Substitutions in a nanobody against UPF0122 protein M2095_000922

The target is UPF0122 protein M2095_000922 from Erysipelotrichaceae: MRKSFDDINTYLDFYEDLLTDKQREIMNEYYREDYSLAEIAENRGISRSAVSDNIKRVTKILEDYEKKLHLLKKFQVRQTLYEKLADEHANIKEIQKKLKESEIENYE

The starting nanobody, numbered sequentially rather than by an antibody scheme, is: QVQLVETGGGLVQPGGSLRLSCTASGFTLEGYALRWVRQAPGKGLEWLSGISAKDDTTTYADSVKGRFTISRDNAKNTLYLQMNSLQPDDTAVYFCAAGDGEDEDSKDGPIILKYWGQGTQVTVSS

Modelled complex:
Amino acid sequence: MRKSFDDINTYLDFYEDLLTDKQREIMNEYYREDYSLAEIAENRGISRSAVSDNIKRVTKILEDYEKKLHLLKKFQVRQTLYEKLADEHANIKEIQKKLKESEIENYE
Amino acid sequence: QVQLVETGGGLVQPGGSLRLSCTASGFTLEGYALRWVRQAPGKGLEWLSGISAKDDTTTYADSVKGRFTISRDNAKNTLYLQMNSLQPDDTAVYFCAAGDGEDEDSKDGPIILKYWGQGTQVTVSS
């Protein structure tokens, strides 16, 4: 799976509260507020390479959380099921069952 | 086999109480950084409470401070979350997690949570 700017923003939506305040702030500045590495480094009094290393390390932490918890995957499954509920021939009972199963399913 | 298993979730009325349990097998909870985390429907994870690996200090998020109590029973290898004064906004899947203390030695490093339970549902509804 190709990692894009949007993928990391989505991981932040699910996992950012598990990061330290410093990590969350740097990731938000880079991915949500569109600050450059140089701007972040200047504002925080550290090198550009230290900012880049921090972002890479936190990105791996977020990826590892998704591998363990599958929150984005579970969200996507539920969104597909909600869309099926708009179908006039929908099997409501089966969809409700699948929604409940999506809360406990292991996607490894 | 290493495993964390949460129990104690369920349906409760507003103002009610529940105690969640998280039992570890295959490793000993003592000495690990321990955390309770929840996910409300359609939301990301919210950290709630923790026990520090280094000195067993307990901490709480502002949203639950005074209502929730974290504790550990080493003889039973079980982590607890006592939840009082529950409100509809507390409806979520609750996870326990454990990580080694290496991040505390790094001072400002992240807490790496190695082991996660599958979660237990808590629903607060009238």

All structures and binding outcomes here are computed, so experiments might show something different.

What is the expected outcome of L to K at binder position 113, in CDR3? Probably much weaker binding than the starting design, which remains the reference, or best design so far. The leucine only grazes target Y65 and K68, yet with lysine the nanobody has no reliably modelled placement. A positive charge near target K68 may be unwelcome, or leucine itself may be needed.

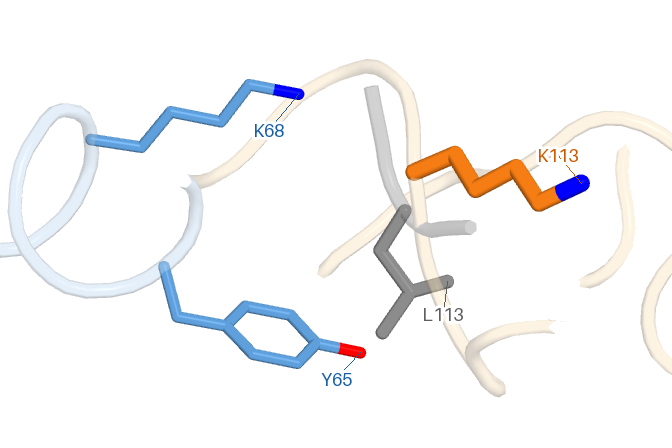
L to K at position 113, with the old side chain in gray, the new one in orange, and target Y65 and K68 in blue. Dashes in these pictures mark polar contacts in a single prediction; the text goes by what most predictions agree on, which may be fewer bonds.

Would a variant with P to L at position 110 and K to E at position 114 bind less well than the reference? No, it is predicted to bind better and becomes the reference. Binder P110 rests against target Q23 and I61, while leucine keeps only I61. Position 114 just brushes target K68 before and after, though glutamate may ease charge repulsion. Neither substitution can be credited alone.

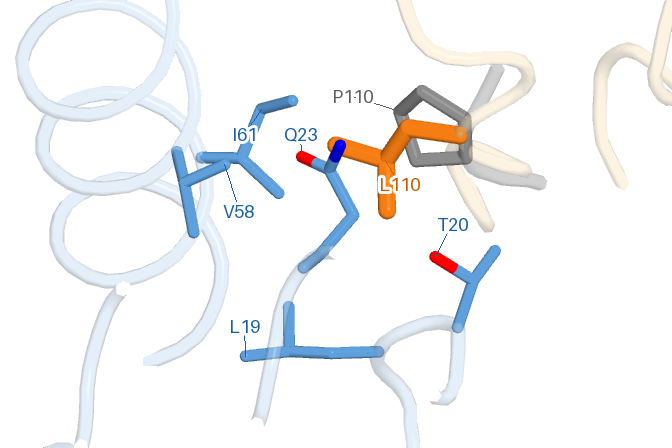
P to L at position 110, with target L19, T20, Q23, V58 and I61.

Should K to Q at position 107 be avoided? Not necessarily; it is predicted to be neutral, and the reference stays. Neither side chain holds a lasting contact with the target, which may be why removing the charge matters little.

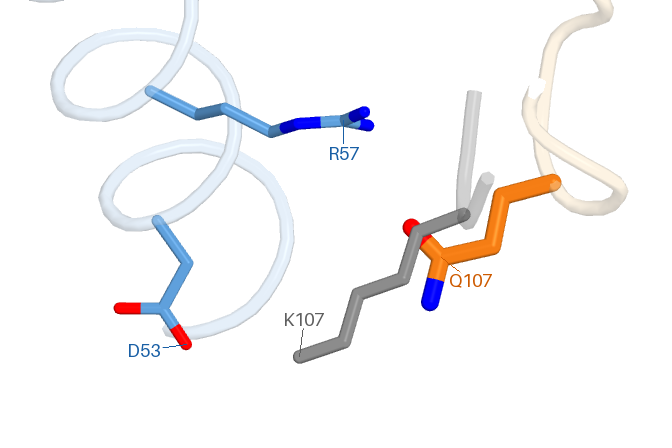
K to Q at position 107, with target D53 and R57.

Does the nanobody bind better with K to W at position 107 and L to F at position 113? No, predicted binding is worse, and the pair is dropped. Unlike the lysine, the tryptophan lies against target K22, I26, I46, A50 and N54. Position 113 still presses on target Y65 but loses its backbone hydrogen bond to it, and binder V37 leaves target L18. The added surface apparently fails to offset these losses.

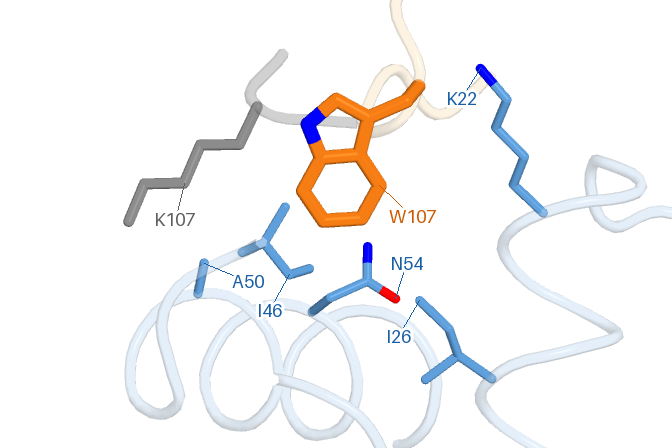
K to W at position 107, with the old binder laid onto the new pose beside target K22, I26, I46, A50 and N54.

Could L to I at position 113 give the target a stronger partner? No, a far weaker one is predicted, so leucine stays. Binder L113 sits against target Y65 and makes a backbone hydrogen bond to it, whereas the variant cannot be placed with confidence. Isoleucine is similarly hydrophobic but branches closer to the backbone, which suggests that shape matters here.

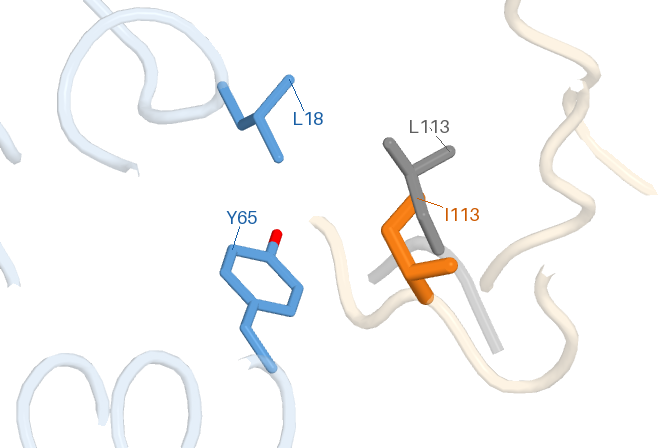
L to I at position 113, with target L18 and Y65.

How does I to F at position 112 alter the interaction? The modelled interaction is enhanced, making this the new reference. Isoleucine contacts target I61, while the larger ring lies along target D64, Y65 and K68. Binder E114 also gains a backbone hydrogen bond to target K68. The flat ring probably covers this helix face better and may help seat the neighboring backbone.

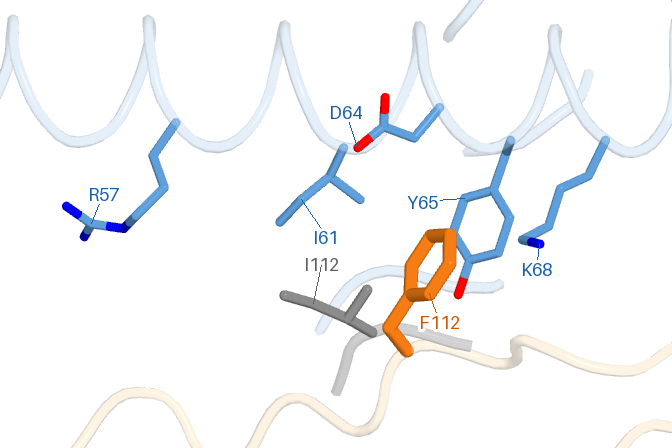
I to F at position 112, with target R57, I61, D64, Y65 and K68.

What is the expected outcome of D to Y at position 108 with L to M at position 113? Probably greatly diminished binding, so neither is kept. Binder D108 forms a salt bridge with target R57, while the uncharged tyrosine finds no stable partner. Methionine preserves the backbone hydrogen bond to target Y65, but binder L110 parts from target T20. The lost charge pair is a plausible cause, though methionine may contribute.

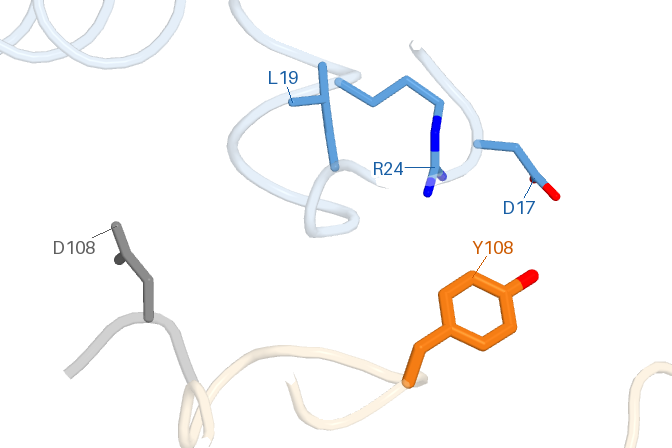
D to Y at position 108, with the old binder laid onto the new pose beside target D17, L19 and R24.

Would F to W at position 112 with E to Q at position 114 make the nanobody bind less well? Yes, far less well by prediction, and the reference stands. Tryptophan keeps the ring's contacts with target D64, Y65 and K68 and adds I61, while glutamine retains the backbone hydrogen bond to K68. Binder I111 gains a backbone hydrogen bond to target Y65, but binder L110 loses target T20. These contacts hardly explain so large a drop; extra bulk or the missing negative charge might.

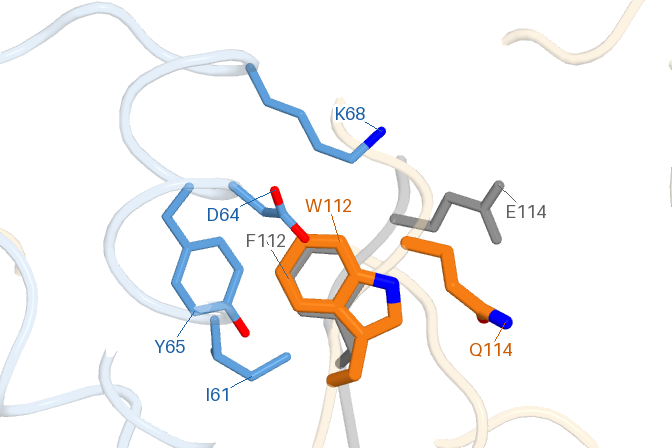
F to W at position 112 and E to Q at position 114, with target I61, D64, Y65 and K68.

Should G to L at position 109 be avoided? Yes, computed binding drops sharply, so glycine stays. Either residue only skims target T20, but with leucine, binder D108 loses its salt bridge to target R57 and binder L110 slips off T20. Glycine may permit a backbone turn that positions both neighbors.

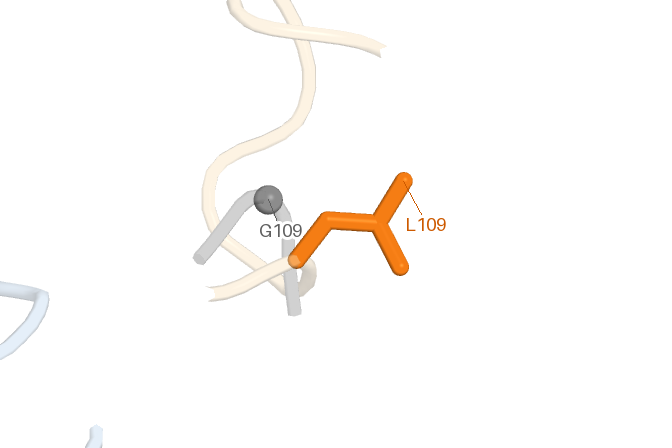
G to L at position 109, with no target residue near enough to draw.

Does the nanobody bind better with L to Y at position 113 and E to M at position 114? No, it is predicted to bind much worse, and both are discarded. The old residues make backbone hydrogen bonds to target Y65 and K68, respectively. The variant yields no trustworthy arrangement on the target, so this round offers no new contacts to explain the loss.

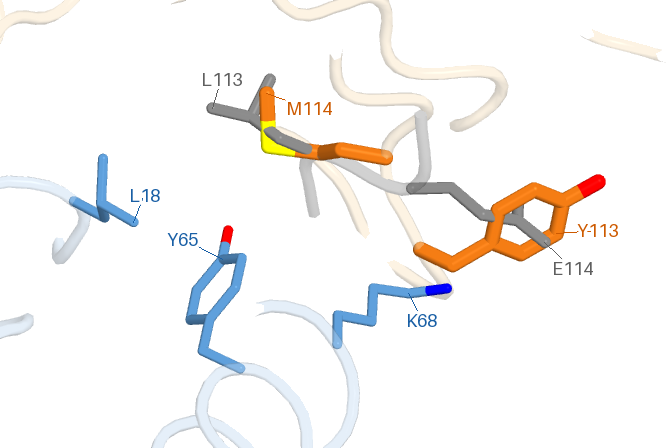
L to Y at position 113 and E to M at position 114, laid onto the earlier design's pose beside target L18, Y65 and K68.

Could L to F at position 110 with I to V at position 111 give the target a stronger partner? Yes, a stronger one is predicted, and it becomes the reference. Phenylalanine keeps leucine's contacts with target T20 and I61 and adds Q23. Position 111 has only a glancing contact with target Y65 either way. Fuller packing by the ring is a likely explanation, but the substitutions are not tested separately.

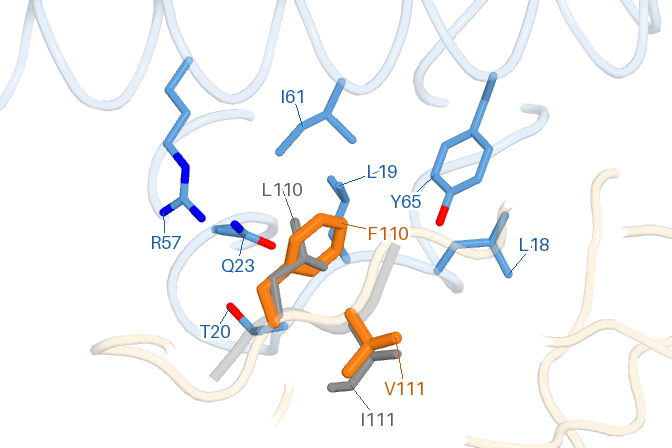
L to F at position 110 and I to V at position 111, with target residues including T20, Q23, I61 and Y65.

How do D to T at position 108 and F to V at position 110 alter the interaction? The computed interaction is diminished, and the reference holds. Threonine gives up the salt bridge to target R57, and the small valine no longer holds target T20, Q23 or I61. Binder W116 also leaves target K68. Binder D103 now meets target T20 and binder D105 forms a salt bridge with target K22, apparently without making up the difference.

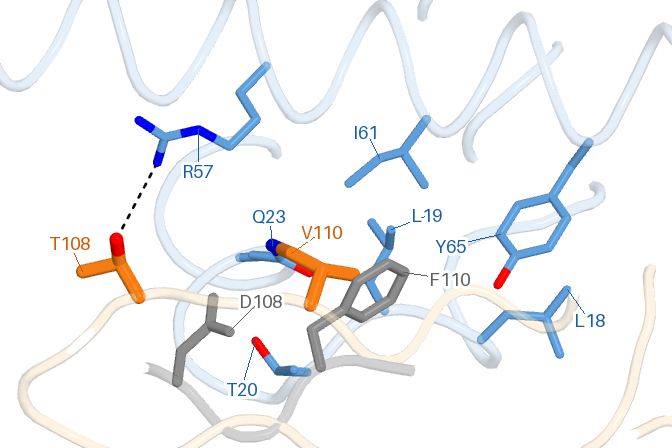
D to T at position 108 and F to V at position 110, with target residues including T20, Q23, R57 and I61.

What is the expected outcome of L to F at position 113 on its own? Probably a large loss of binding, so leucine is retained. The backbone hydrogen bond to target Y65 survives, but binder V37, F110 and W116 lose target L18, T20 and K68, respectively. Binder G109 gains a backbone hydrogen bond to target T20, and binder F110 reaches target R57. The ring seems to shift the wider interface, consistent with a need for leucine's shape.

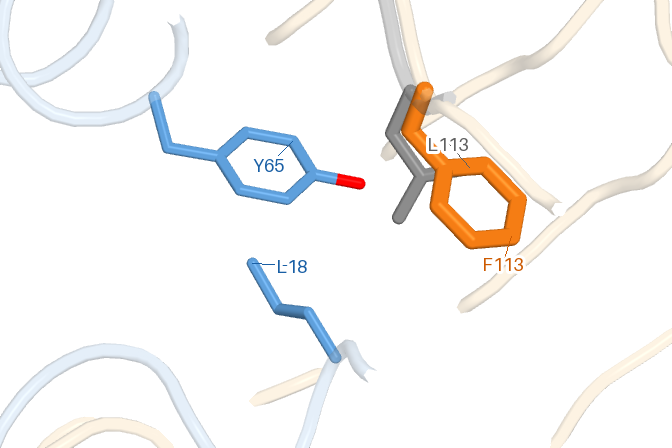
L to F at position 113, with target L18 and Y65.

Would a variant with A to S at position 53 and F to P at position 112 bind less well than the reference? Yes, far less well in the prediction, and it is set aside. Binder position 53, in CDR2, has no persistent target contact either way. Proline trades the ring's packing on target I61, D64, Y65 and K68 for a faint touch on Y65. Although binder W116 picks up target Y65, the salt bridges to target R57 and K68 vanish, as does the backbone hydrogen bond to K68. Proline probably both removes surface and distorts the loop.

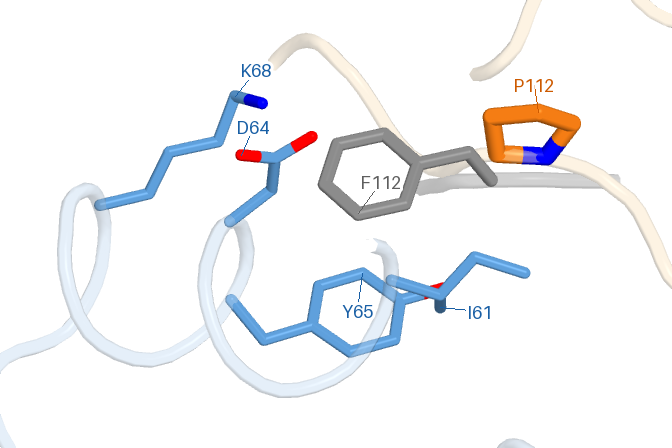
F to P at position 112, with target I61, D64, Y65 and K68.

Should D to E at position 100 be avoided? Not necessarily; expected binding is about the same, and the reference is unchanged. The charge is conserved and neither residue steadily engages the target, so the extra length likely has little to act on.

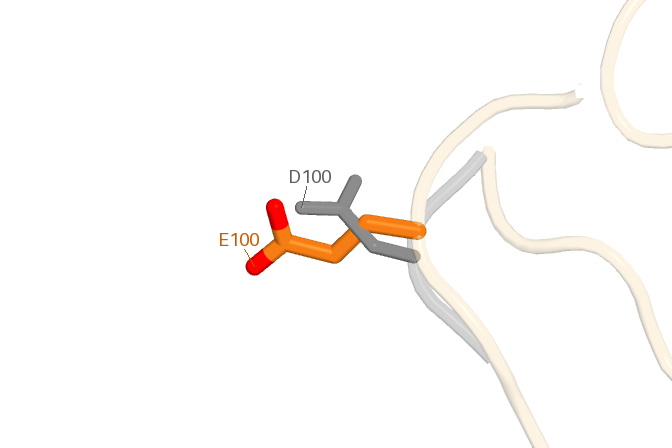
D to E at position 100, with no target residue near enough to draw.

Does the nanobody bind better with F to S at position 110 and L to Y at position 113? No, modelled binding is far worse, and neither is adopted. Serine loses target I61 and only brushes T20 and Q23. Tyrosine keeps the backbone hydrogen bond to target Y65, but binder V37 leaves target L18, binder D108 loses target R57, and binder W116 exchanges target K68 for Y65. Lost packing and an ill-fitting tyrosine may both contribute.

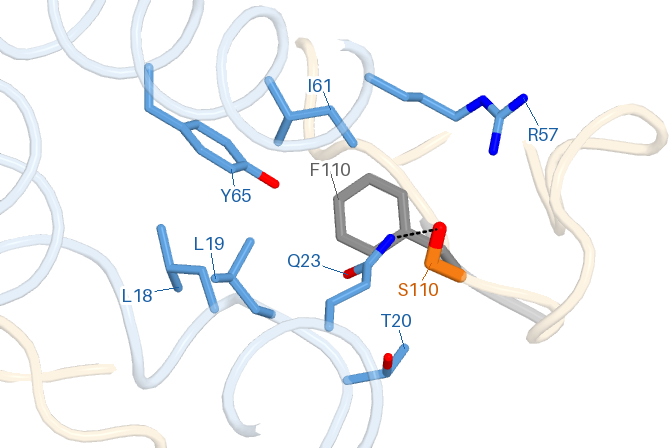
F to S at position 110, with target residues including T20, Q23, R57 and I61.

Which design is best overall? It combines P to F at position 110, I to V at position 111, I to F at position 112 and K to E at position 114, and is predicted to bind far better than the start. Its sequence is: QVQLVETGGGLVQPGGSLRLSCTASGFTLEGYALRWVRQAPGKGLEWLSGISAKDDTTTYADSVKGRFTISRDNAKNTLYLQMNSLQPDDTAVYFCAAGDGEDEDSKDGFVFLEYWGQGTQVTVSS

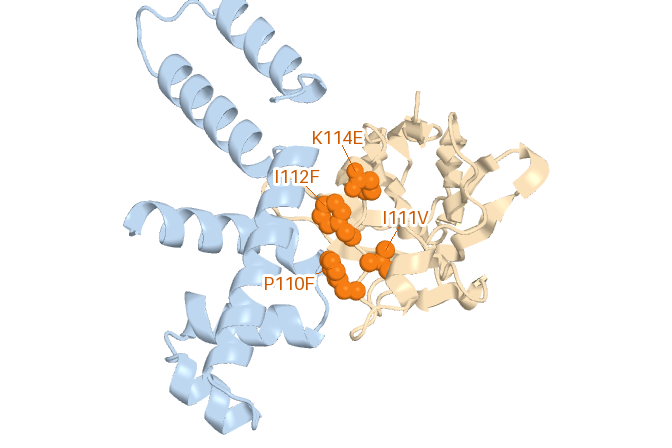
The whole final complex, with the target in pale blue, the binder in pale orange and the side chains that differ from the start as orange spheres.

What does this target want from a binder? The predictions favor a hydrophobic CDR3 stretch flanked by acidic residues. Binder F110 covers target T20, Q23 and I61, and binder F112 covers target I61, D64, Y65 and K68. Binder D108 and E114 form salt bridges with target R57 and K68, respectively. The framework, never varied here, supplies the rest: binder V37, L45 and W116 gather around target L18, while binder L45 and W47 make backbone hydrogen bonds to target F14 and D17.

The predictions also favor keeping binder G109 and L113, which appear to set the loop's fit. They argue against leucine at 109 and against every replacement tried at 113, even isoleucine. Small residues at 110, tryptophan or proline at 112, and loss of the negative charge at 108 or 114 also look best avoided, though that evidence comes only from paired substitutions.